# Designing a minibinder for a plant lipid transfer family protein

Target, a commelinid protein with a bifunctional inhibitor/plant lipid transfer protein/seed storage helical domain: MKMKAITLLCIYTLFCFTTQPPFAAAVTCDVSQLSPCMGPILYGSATPPACCSSLKMQQACFCQYARNPTYSGYVYGSNGRRVASDCKVSLPRC

Starting binder, 93 residues: QAFDVAEVVRLLRGTKGNKDDVLFIIQIFRESVRNEYAAIAARLARDGDDDDDDEARRRLRRLKRLYEIAQDAYLKIKNGDGDVDELVAALRQ

Backbone model:
Amino acid sequence: MKMKAITLLCIYTLFCFTTQPPFAAAVTCDVSQLSPCMGPILYGSATPPACCSSLKMQQACFCQYARNPTYSGYVYGSNGRRVASDCKVSLPRC
Amino acid sequence: QAFDVAEVVRLLRGTKGNKDDVLFIIQIFRESVRNEYAAIAARLARDGDDDDDDEARRRLRRLKRLYEIAQDAYLKIKNGDGDVDELVAALRQ
């Protein structure tokens, strides 16, 4: 059984309805998800598919990352802009 | 868990001592460790009293050590006192 009985009961009760779906729409910003992008960002190497997948998932977080001078310098630097272009991801101006 | 010690060491070697690159790598690694720590701690808070607690607690202690190593190295390198080889040696313990 992939789904536990507790999970099924929560679907039928209002109690679990409020603890699961609404928060799932919020993106949890996790800069470590950019680890596949580290080589491309640091060294200008080819942008692997795993980097693009992570970048797209973290797209809503770029303004949060921009507040950290260390991350901003890399994400909005020449290599970071190149990686975003390779992945067809827009870097917002915050 | 995308960012293990072997990958961090490989990236650190590529920096050739560039301070900003080293600090960037450390920040990404530190967040990876913190996120795994939080995930394990949350599971223990739910299950709290299981026989698997010993392995999970040992993992949490290791992650705490890795976080402390990364944070200490970050501050030292930011202040000009740190050495990448010292960081690599500490991570391998």

The site was a largely helical patch of the target, with nonpolar V31, M38, I41 and L42, the tyrosines Y43, Y71 and Y74, and polar D30, S32, Q33, S35 and T70. The binder met it mainly with helix 2, helped by helix 1 and the N-terminal loop.

All structures and binding outcomes here came from computer prediction, and none was measured in the laboratory. Mutations always refer to the binder. Each variant was built on, and compared with, the best design so far, called the baseline.

## The nonpolar face and its edges

The first variant combined G17D and I28F. Binder G17 had no lasting target contact, while I28 rested on target V31, S32 and M38. The variant was predicted to bind more weakly and was dropped. D17 made no steady contact either, F28 additionally reached target L34, S35 and Y71, and the pose shifted. The ring may have been too bulky, though this pair did not isolate it.

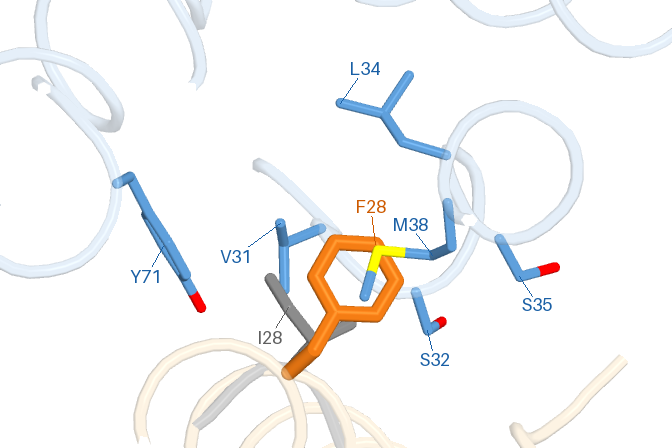
I28F near target V31, M38 and Y71, with the poses superimposed, the old side chain gray, the new one orange and target residues blue. Throughout, dashed lines are the polar contacts of just the one model drawn; the text goes by what most predictions agree on, which may be fewer bonds.

F3Y, G14I and F24M came next. Binder F3 touched target S35, G14 grazed target Y43, and F24 lay against target M38, L42, T70, Y71 and Y74. This was a far poorer predicted binder, with no reliable placement on the target. Losing the broad F24 ring was a plausible cause, but either companion could have contributed.

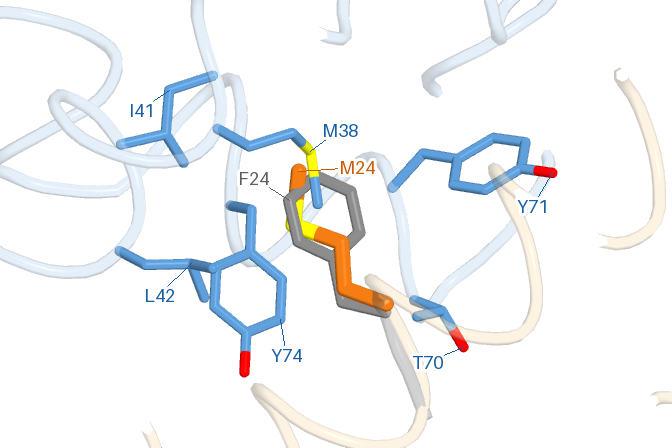
F24M overlaid on the baseline pose, among target M38, L42, Y71 and Y74.

F3M alone changed the loop residue that rested on target S35. The variant was predicted to bind more tightly and became the baseline. M3 touched the same serine, so the contacts did not explain the gain. A flexible chain may simply have fitted this edge better than a rigid ring.

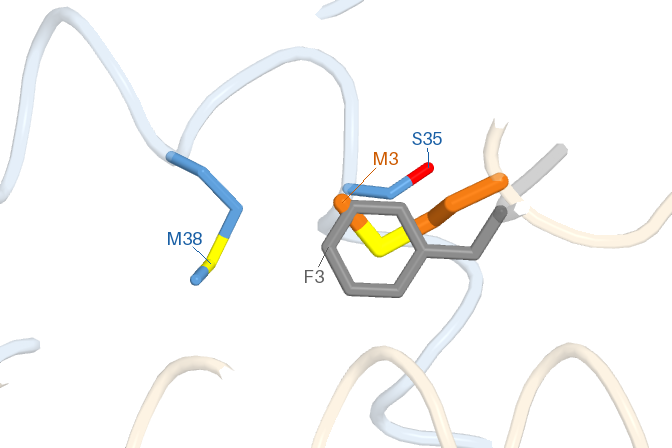
F3M beside target S35 and M38.

The following variant carried G14A, F24R and I28D. Binder G14 skimmed target Y43, while F24 and I28 together covered a stretch including target V31, M38, I41, L42 and Y71. Predicted binding was much weaker, and no convincing pose emerged. Burying charges against nonpolar side chains costs them their hydration, which probably mattered here.

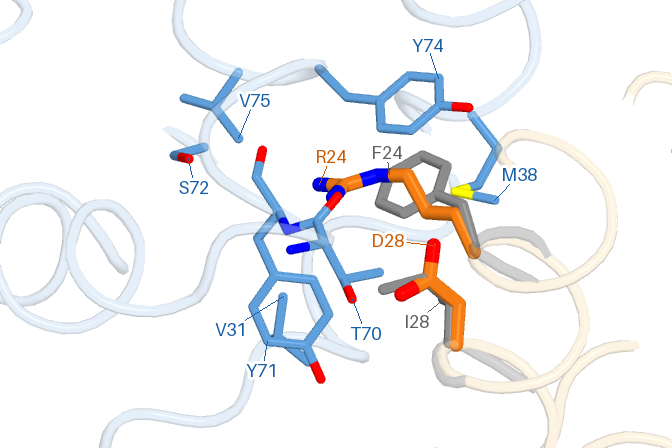
F24R and I28D overlaid on the baseline pose, near target V31, M38, Y71 and Y74.

Q1S, Q27T and N35H were then introduced together. Binder Q1 had no steady partner, Q27 leaned on target T70 and Y71, and N35 hydrogen-bonded to target D30 and S32. The result was a better predicted binder, and all three were carried forward. S1 remained free, T27 kept both neighbors, H35 only brushed target D30, S32 and Q33, and binder F24 lost touch with target T70. These contacts offered no clear explanation, and no single mutation could be credited.

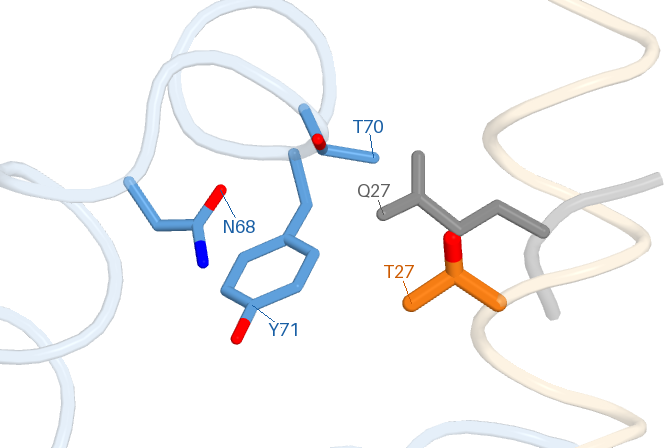
Q27T next to target N68, T70 and Y71.

## Around target L42 and Y43

L11H altered a helix 1 leucine that packed against target M38 and Y43 and shared a backbone hydrogen bond with Y43. On its own, it gave much weaker predicted binding. H11 gained a hydrogen bond to target Y43 but no longer packed against it. The pose moved, binder T15 lost its backbone bond to target Y43, and binder F24 left target M38. A polar ring apparently substituted badly for leucine's nonpolar surface.

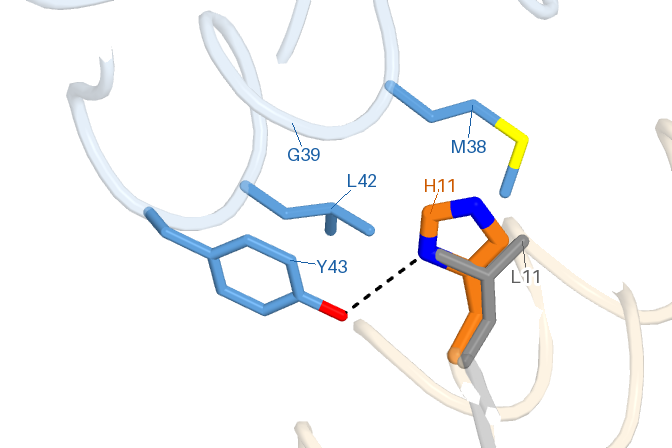
L11H with the poses superimposed, near target M38, L42 and Y43.

Another variant joined L11H with D21R and I28F. Binder L11 sat on target M38 and Y43, D21 touched target L42 and both packed against and hydrogen-bonded to target Y74, and I28 met target V31, S35 and M38. It was predicted to bind far more weakly, without a dependable pose. L11H might have sufficed for that, so little could be learned about the other mutations.

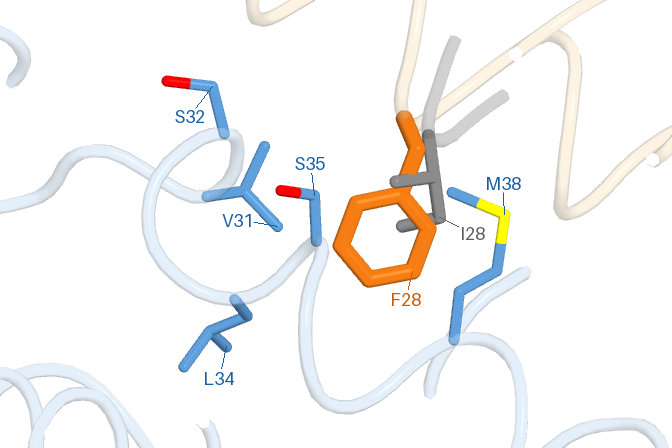
I28F beside target V31, S32, L34, S35 and M38.

E7R and D21L replaced a glutamate that scarcely reached target S35 and the aspartate lying against target L42 and Y74. A far poorer predicted binder resulted, and its position on the target was uncertain. Leucine's side chain cannot form hydrogen bonds, which may have hurt near target Y74, although the charge reversal at binder position 7 was also a candidate.

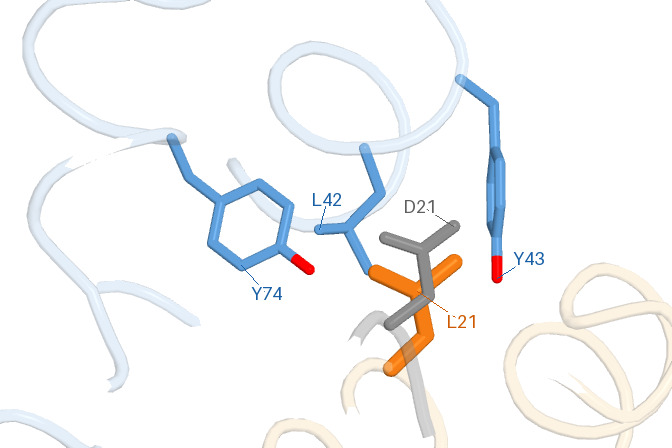
D21L near target L42, Y43 and Y74.

L11R was paired with R34H. Binder L11 contacted target M38 and Y43, whereas R34 had no regular partner. This variant was predicted to bind much more weakly and could not be placed with confidence. As with histidine, putting a polar group into the leucine's nonpolar seat was the likelier problem.

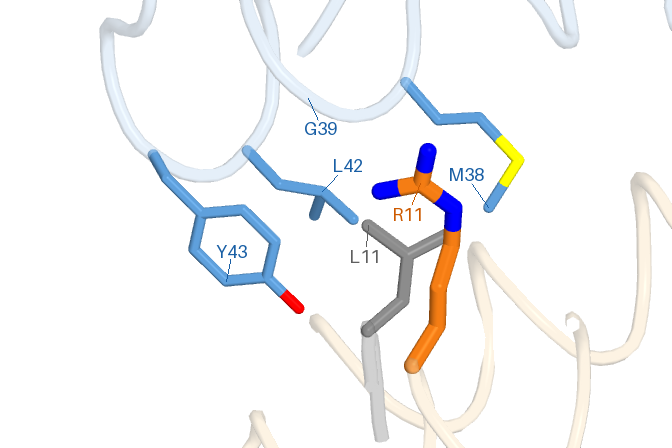
L11R near target M38, G39, L42 and Y43.

## Along helix 2

D21M, L23T and F24M formed the next set. Binder D21 engaged target L42 and Y74, L23 just reached target T70, and F24 spanned target M38, I41, L42, Y71 and Y74. Predicted binding weakened sharply. M21 lay on target L42 and Y43 but lost Y74, as did the backbone bond from binder D20. T23 still grazed target T70, while M24 no longer reached target I41 or L42. Lost hydrogen bonds and thinner packing probably both contributed.

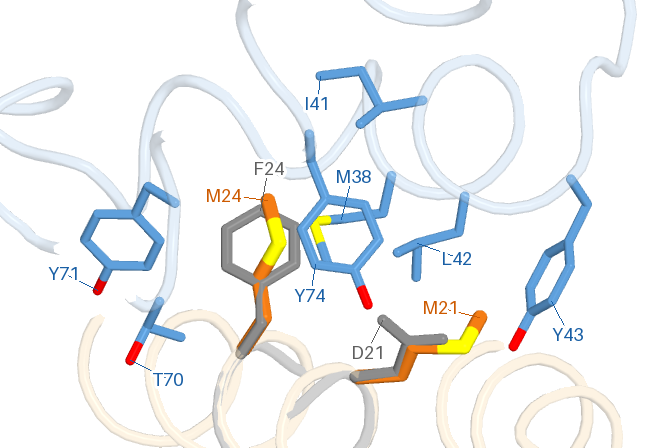
F24M and D21M with the poses superimposed, near target M38, L42, Y71 and Y74.

I25A and H35F changed an isoleucine packed against target M38 and L42 and a histidine loosely adjoining target D30, S32 and Q33. The pair made a much poorer predicted binder with no trustworthy pose. Alanine may have left a gap in the nonpolar face, and phenylalanine may have suited the polar rim badly.

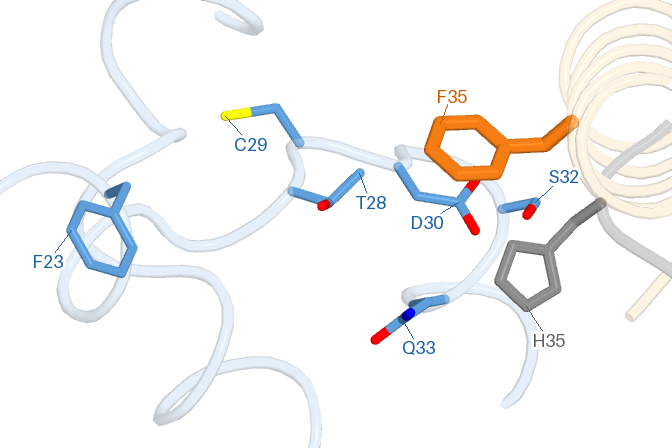
H35F near target D30, S32 and Q33.

D21Y, I28Y and R34Q followed. Binder D21 contacted target L42 and Y74, I28 contacted target V31, S35 and M38, and R34 had no stable contact. The variant was predicted to bind far more weakly, and its pose was unresolved. The added rings might have crowded the interface, consistent with the earlier I28F variants.

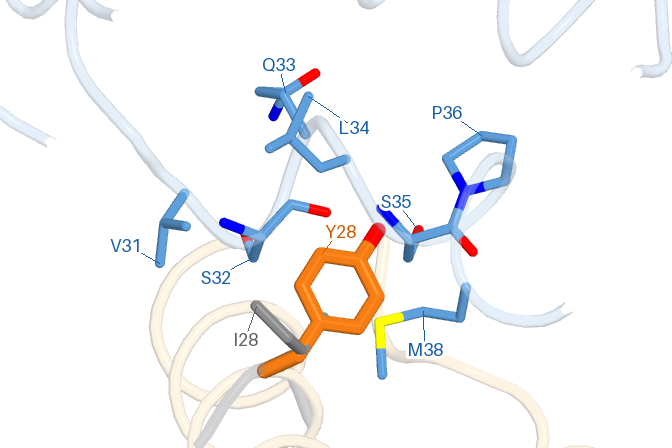
I28Y overlaid on the baseline pose, near target V31, S35 and M38.

D20S and D21R replaced neighboring aspartates. Each shared a backbone hydrogen bond with target Y74, and D21 also made a further bond to it and packed against it and target L42. This variant was predicted to bind more tightly and became the new baseline. S20 packed against and hydrogen-bonded to target Y74. R21 kept the backbone bond to Y74, lay along target L42, Y43 and Y74, and bonded to the L42 backbone. Elsewhere, the binder's own Y74, in helix 3, bonded to target T70, which binder T27 no longer touched.

Arginine offers a long nonpolar stem and a hydrogen-bonding tip, which plausibly suited this spot, although its share could not be separated from that of D20S. Its earlier appearance had been alongside L11H and I28F, which may have masked any benefit.

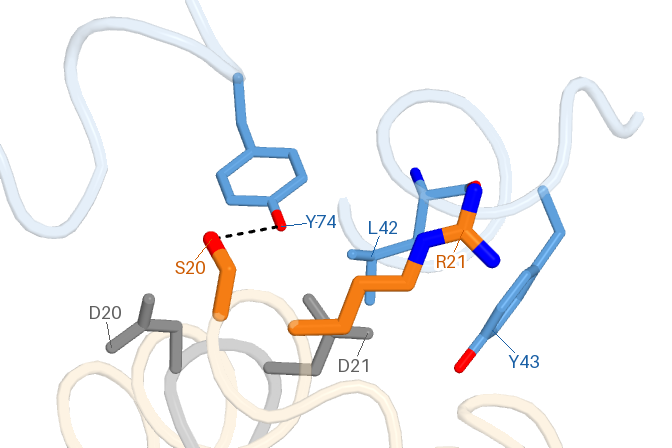
D20S and D21R beside target L42, Y43 and Y74.

## Helix 1 near target Y43, and the later turns of helix 2

L11H, G14R and I26L were tried on this baseline. Binder L11 packed on target M38 and Y43, G14 was barely within reach of target Y43, and I26 made no steady contact. Predicted binding was weaker. H11 and R14 both lay against target Y43, and L26 stayed uninvolved. However, the backbone bonds from binder positions 11 and 15 to target Y43 disappeared, and binder F24 lost target M38. The resemblance to L11H alone suggested that histidine was again responsible.

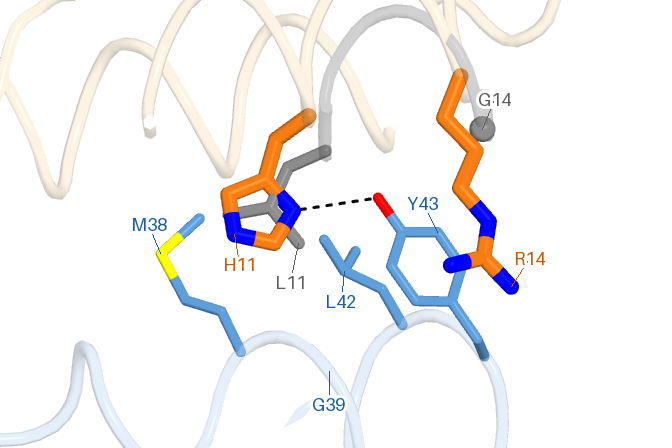
L11H and G14R near target M38, L42 and Y43.

G14R was also combined with A39R. Binder G14 skimmed target Y43, and A39 had no lasting partner. The variant was predicted to bind about as tightly as the baseline, which was retained. R14 rested on target Y43 and R39 found no steady contact, so extra packing at this edge seemed to add little.

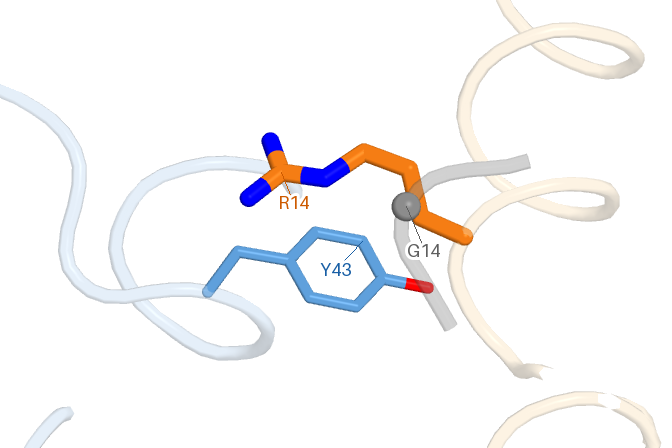
G14R beside target Y43.

G14R next accompanied I28F, changing the glycine near target Y43 and the isoleucine on target V31, S35 and M38. This was a poorer predicted binder. R14 again met target Y43, while F28 added target S32, L34 and Y71, including a backbone bond to Y71. The pose shifted, and binder E31 left target V31. Since G14R had appeared tolerated, the larger ring was the likely cause, despite its extra contacts.

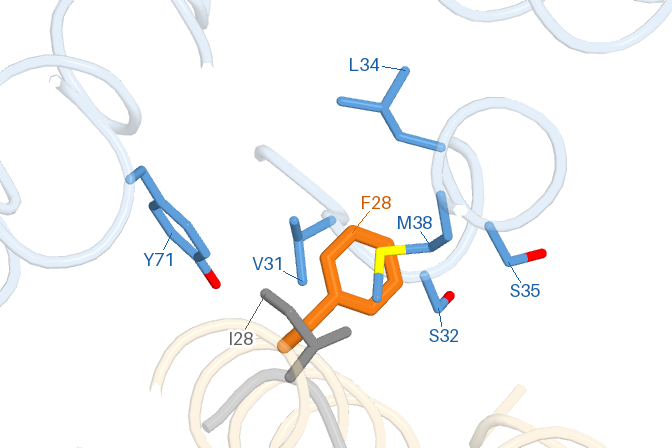
I28F among target V31, S32, L34, S35, M38 and Y71.

A38Q changed a helix 2 alanine with no steady target contact. Predicted binding was essentially unchanged, and the mutation was not kept. Q38 found no partner either, as might be expected outside the interface.

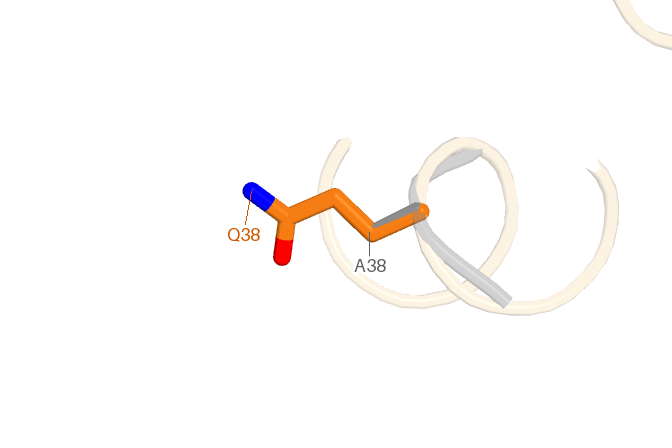
A38Q with the poses superimposed and no target residue close enough to draw.

## What the target wants from a binder

The best design overall was the D20S and D21R variant, which also inherited Q1S, F3M, Q27T and N35H. It was a far better predicted binder than the starting design, and its interface was modelled with confidence.

Final binder: SAMDVAEVVRLLRGTKGNKSRVLFIITIFRESVRHEYAAIAARLARDGDDDDDDEARRRLRRLKRLYEIAQDAYLKIKNGDGDVDELVAALRQ

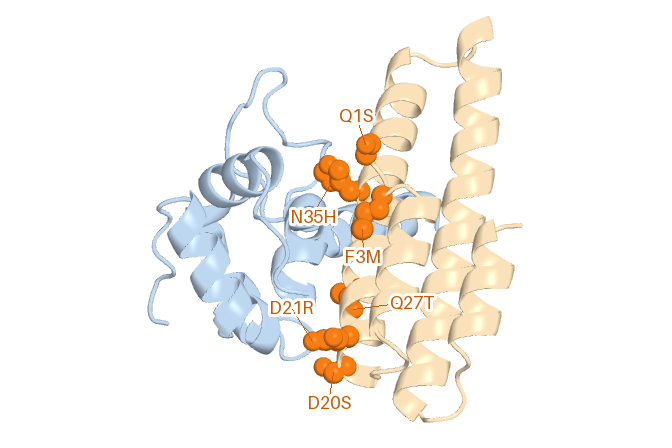
The final complex, with the target pale blue, the binder pale orange and side chains that differ from the start as orange spheres.

The predictions favored a nonpolar center made of binder L11, F24, I25 and I28, all touching target M38. That meant leucine at 11 against target Y43, an aromatic ring at 24 reaching target I41, L42, Y71 and Y74, and branched aliphatic side chains at 25 and 28. The evidence was most direct for position 11, since the others changed only in combinations.

Around this center, they favored binder S20 and R21 together, supplying packing and hydrogen bonds near target L42 and Y74, with binder T15 keeping its backbone bond to target Y43. Methionine was preferred to phenylalanine at binder position 3, and T27 and H35 were accepted at the rim.

The predictions argued against polar or charged residues in the center, smaller side chains at binder positions 24 and 25, aromatic rings at 28, and purely nonpolar side chains at 21. Extra contacts that came with a displaced pose did not improve predicted binding.